Designing a minibinder against FlgA

The binder covers several strands and their adjoining loops on FlgA, the flagellar basal body P-ring formation protein of Parvularcula. This surface mixes hydrophobic side chains with polar and charged ones.

Target sequence: MILTALLFLMMGEVHANARLPAGTVIDGSGLAGNENDVDRLVGRQLTRTIFPGRTISFSDTKEADLVDRNSTVRIVAVKGPMRIETKGRALGAGAEGEEILVMNLESRRTITAVISGPGEVRVEL

Starting binder, 67 residues: EEPEFSFEDFEDYLNYVRVGSLIIPFKDPNMTLKDLSEDLINSVKKFVLENYGEEMLKLFEEFKKKQ

Every structure and every change in binding described here is computed, not measured. Each round mutates the parent, the best design so far. Residues numbered up to 67 below are the binder's, and higher numbers are the target's.

1. Binder Phe47, in helix 2, rests against target Ala77, Ile84, Val123 and Leu125, while loop residue Gly53 grazes Arg109. What do F47W and G53Q do? Result: Predicted affinity falls sharply, and no reliable pose emerges. Tryptophan may be too bulky for this patch, though losing the flexible glycine could also matter.

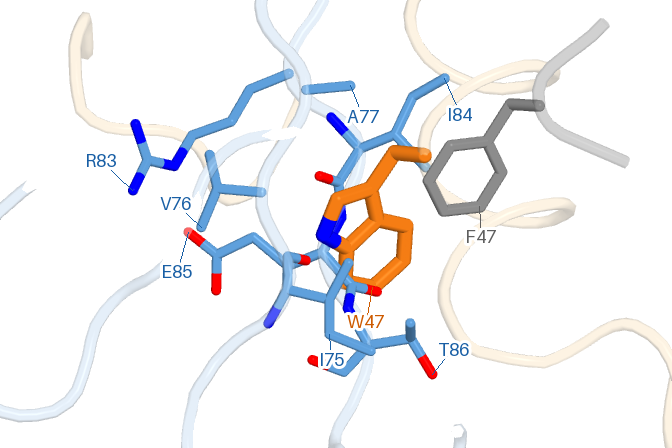
F47W overlaid on the parent's pose near Ala77 and Ile84, with the old side chain gray, the new one orange and target residues blue. Throughout, dashed lines are the polar contacts of just the one model drawn; the text counts only contacts that most of the models share.

2. How does a smaller side chain, F47V, fare on the same hydrophobic patch? Result: The predicted loss is large, and the binder cannot be placed with confidence. Valine is probably too short to cover the surface that the phenyl ring spans.

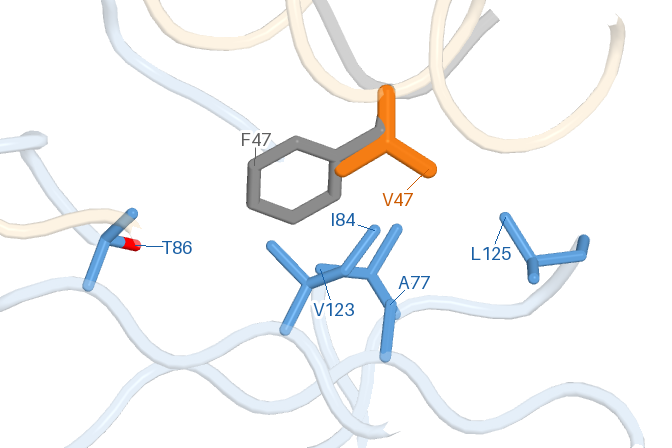
F47V with target Ala77, Ile84, Val123 and Leu125.

3. In helix 2, Ser43 hydrogen-bonds to target Lys79, and Asn51 to Asn104. What if both become nonpolar, through S43A and N51V? Result: Computed binding goes up, and this becomes the parent. Ala43 and Val51 pack against those same partners, Phe47 reaches Ile75, and Ile23 pairs its backbone with Glu85. Closer packing may outweigh the lost hydrogen bonds.

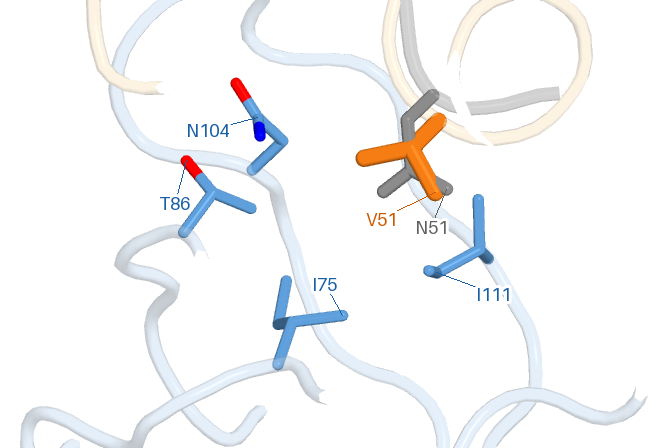
N51V with target Ile75, Thr86, Asn104 and Ile111.

4. Loop residue Ser21 hydrogen-bonds to target Thr86 and Glu106, and Val51 lies against Asn104. What follows from adding charges with S21K and V51D? Result: The modelled interaction gets much weaker, leaving no trustworthy pose. Lysine may disrupt the serine's bonds, or aspartate may be costly to bury.

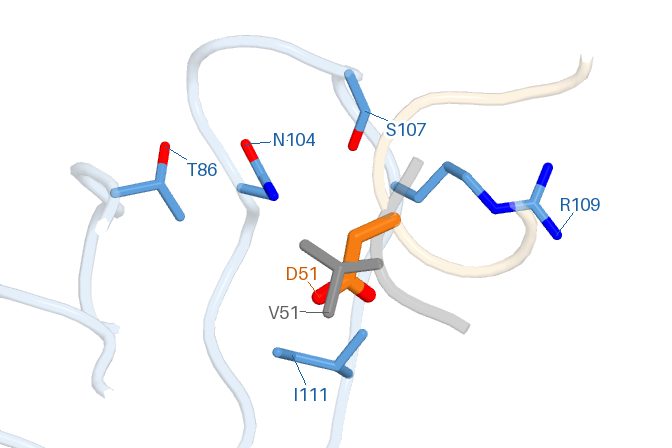
V51D with target Asn104, Ser107, Arg109 and Ile111.

5. Glu4, in a loop, only brushes target Lys87. What happens when E4N accompanies V51E, which replaces the valine on Asn104? Result: Predicted binding is greatly reduced, again without a dependable pose. Since Glu4 makes so little contact, the negative charge at 51 is the likelier cause.

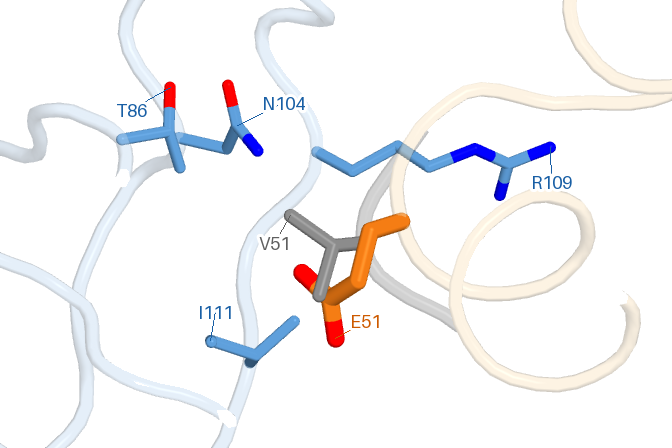
V51E with target Thr86, Asn104, Arg109 and Ile111.

6. S21T adds a methyl beside target Thr86 and Glu106, and F47Y adds a hydroxyl on the hydrophobic patch. How are these received? Result: Predicted affinity falls. Thr21 keeps a hydrogen bond to Thr86 but none to Glu106. Tyr47 bonds to the backbone of Ile75 and Thr86 but leaves Leu125. Either trade could be responsible.

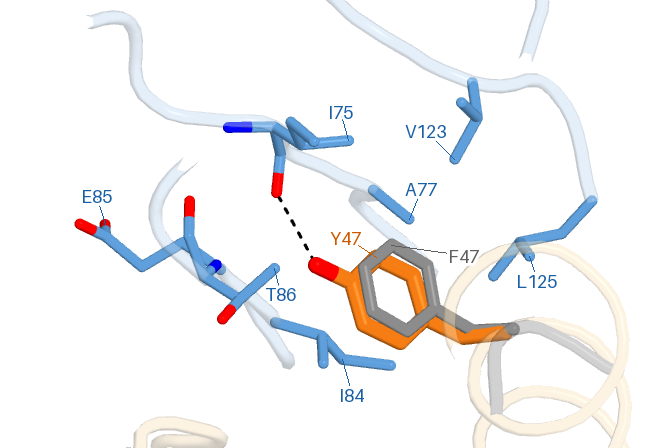
F47Y with target Ile75, Ala77, Ile84 and Thr86.

7. Ala43 sits against target Lys79. What does restoring serine, A43S, do? Result: Computed binding goes down. The hydrogen bond to Lys79 and the contact with Leu125 return, but Phe47 loses Ile75 and Thr86. Alanine thus helps in its own right, perhaps by letting the ring one turn away settle more fully.

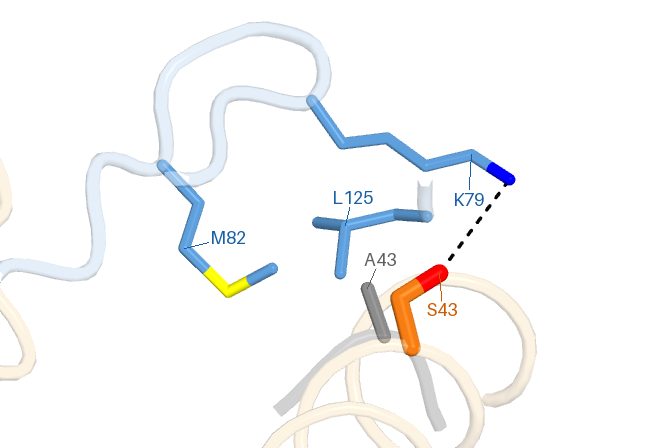
A43S with target Lys79, Met82 and Leu125.

8. Leu22, in strand 2, skims target residues Ile84 to Thr86, and Asp39, in helix 2, forms a salt bridge with Lys79. What comes of L22I and D39S? Result: There is a predicted loss. The pose shifts, Ile22 holds no stable contact, and both the salt bridge and the Ile23 backbone pairing disappear. Either the missing charge or the altered strand side chain could unsettle the fit.

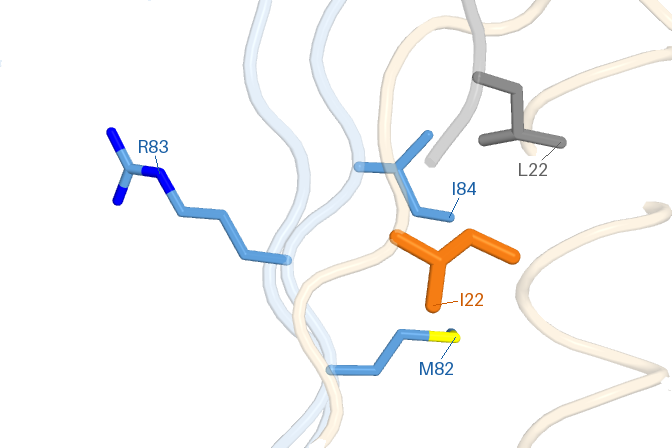
L22I, with the parent overlaid on the variant's pose, near target Met82, Arg83 and Ile84.

9. Val51 and its helix neighbour Tyr52 both touch target Asn104, and the tyrosine also meets Glu106 and hydrogen-bonds to Thr86. What about V51S with Y52L? Result: Predicted affinity drops steeply, and the binder's placement is uncertain. Shrinking both side chains probably removes too much packing.

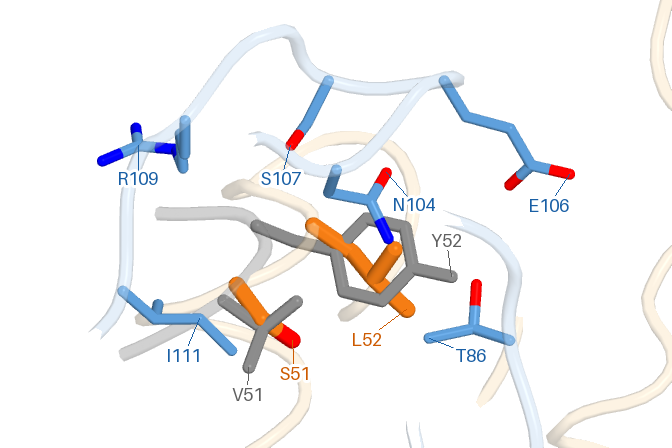
Y52L and V51S with target Thr86, Asn104 and Glu106.

10. Met56, in helix 3, has no lasting target contact. What does M56H do alongside V51Q, beside Asn104? Result: Predicted binding is essentially unchanged, and the parent stays. Gln51 hydrogen-bonds to Asn104 and touches Ile111, while Ser21 and Ile23 each lose a backbone hydrogen bond. Gains and losses may cancel, and a neutral amide appears acceptable at 51.

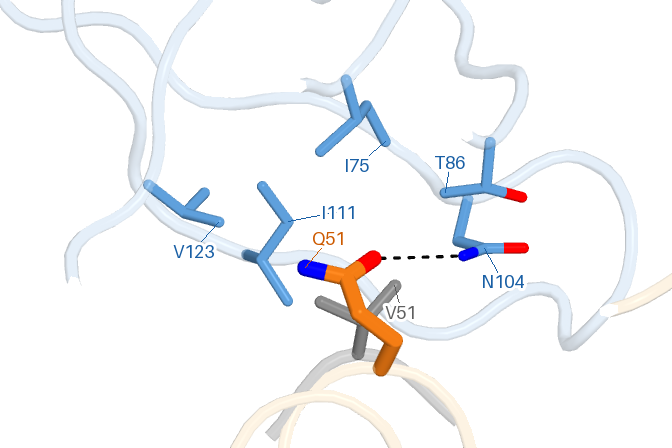
V51Q with target Thr86, Asn104 and Ile111.

11. Tyr52 hydrogen-bonds to target Thr86. What happens when Y52F removes its hydroxyl? Result: The modelled interaction gets stronger, and Phe52 is carried forward. The ring still lies against Thr86, Asn104 and Glu106. The hydroxyl's bond may not have repaid the cost of taking it out of water.

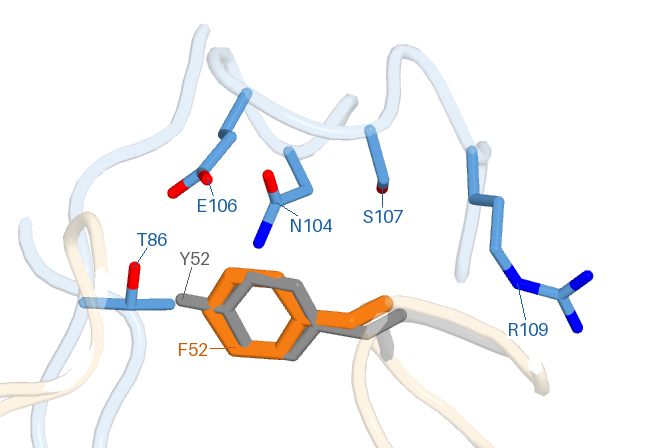
Y52F with target Thr86, Asn104 and Glu106.

12. Asp39 pairs with target Lys79, and Val51 now touches Asn104 and Ile111. How do D39T and V51T fare? Result: Computed binding goes down sharply. Thr39 scarcely reaches Lys79, and Thr51 keeps Asn104 but loses Ile111. The missing salt bridge and reduced packing may both contribute.

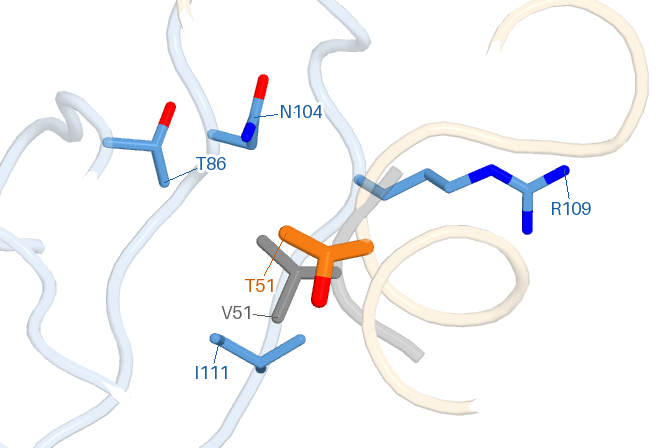
V51T with target Asn104, Arg109 and Ile111.

13. Loop residue Gly20 lightly touches target Glu106, while Val44, in helix 2, leans on Met82 and Ile84. What do G20R and V44I bring? Result: The pair gives a large predicted loss. Ile44 keeps both partners, but Arg20 finds no stable one, and Ser21 loses hydrogen bonds to Thr86 and Glu106. Glycine may allow the loop shape that positions Ser21.

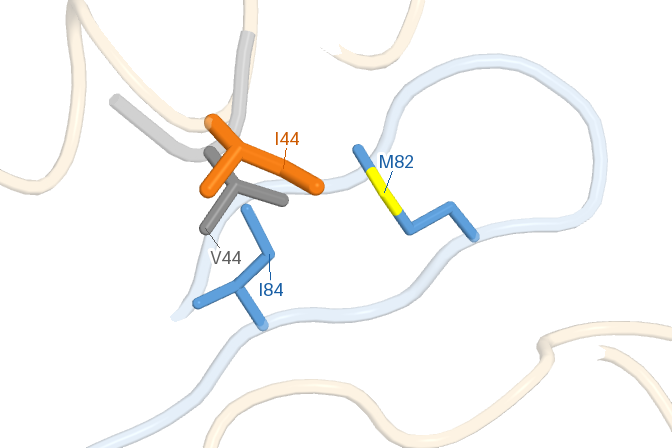
V44I with target Met82 and Ile84.

14. Leu22 makes only glancing contact with target Ile84, Glu85 and Thr86. What does the more flexible L22M do? Result: Predicted binding is reduced. Met22 now packs against Ile84, so the contacts do not explain the loss.

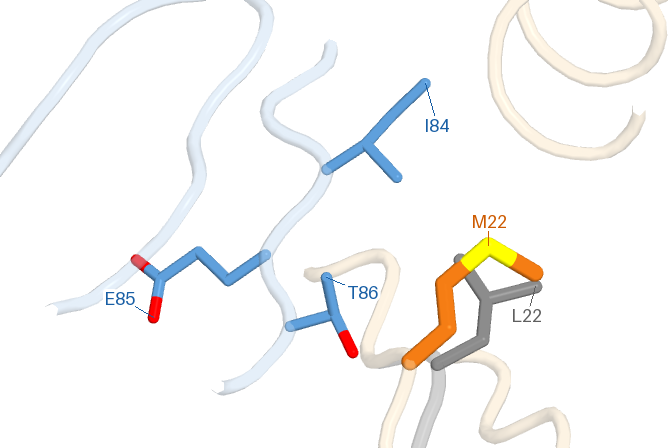
L22M with target Ile84, Glu85 and Thr86.

15. Pro25, in strand 2, rests on target Arg83, and Leu40, in helix 2, on Lys79 and Met82. What follows from adding charges with P25K and L40D? Result: Predicted affinity rises, and both mutations join the parent. Lys25 forms a salt bridge with Glu85, and Asp40 with Lys79. New backbone hydrogen bonds link Lys25 to Arg83 and Lys27 to Pro81. Proline lacks a backbone NH, so replacing it plausibly extends the strand pairing, although neither mutation can be credited alone.

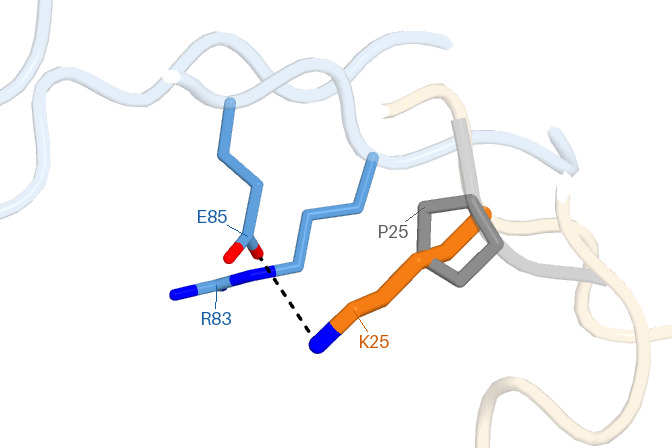
P25K with target Arg83 and Glu85.

16. Phe26, in strand 2, contacts target Met82, and Gly20 grazes Glu106. What happens with G20R and F26L? Result: The modelled interaction gets weaker. Leu26 still meets Met82, Arg20 has no steady partner, and Ser21 again loses hydrogen bonds. The echo of round 13 points to G20R, though it is never tested alone.

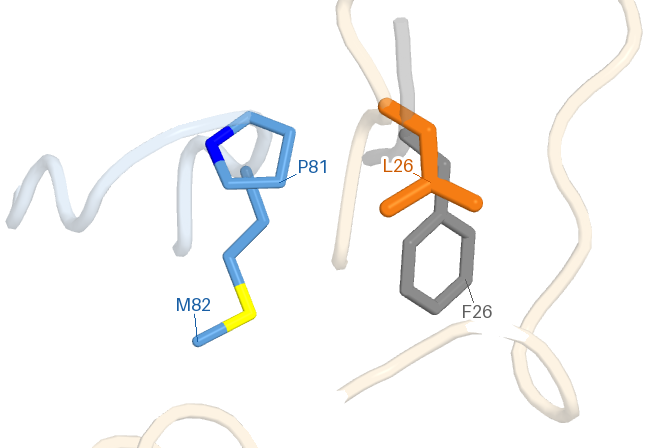
F26L with target Pro81 and Met82.

The best design comes from round 15 and carries P25K, L40D, S43A, N51V and Y52F. Its predicted binding is much improved over the start, and its interface is modelled with confidence.

Final sequence: EEPEFSFEDFEDYLNYVRVGSLIIKFKDPNMTLKDLSEDDINAVKKFVLEVFGEEMLKLFEEFKKKQ

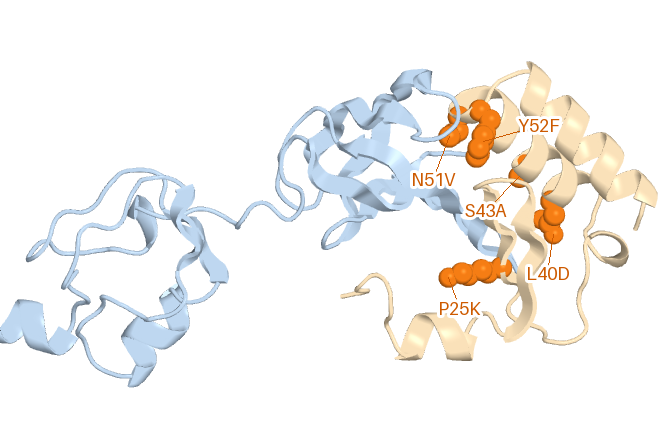
The final complex, with the target pale blue, the binder pale orange and side chains that differ from the start as orange spheres.

What, then, does FlgA want from a binder? The predictions favor a helix with a closely fitted nonpolar face: Phe47 on the patch around target Ile75, Ala77 and Ile84, Val44 on Met82 and Ile84, a small alanine at 43, and phenylalanine at 52 against Thr86, Asn104 and Glu106. Valine suits position 51, where a neutral amide also seems tolerable.

Beside the helix, they favor backbone pairing through binder residues 23, 25 and 27, and a Gly20–Ser21 loop whose serine bonds to Thr86 and Glu106. The favored charges complement the target, with lysine at 25 facing Glu85 and aspartate near Lys79.

The predictions argue against valine at 47, methionine at 22, and hydroxyls at 43 or 52. Less certainly, because these mutations come in pairs, they also discourage enlarging Phe47, placing an acid, serine or threonine at 51, and replacing Gly20, Ser21 or Asp39.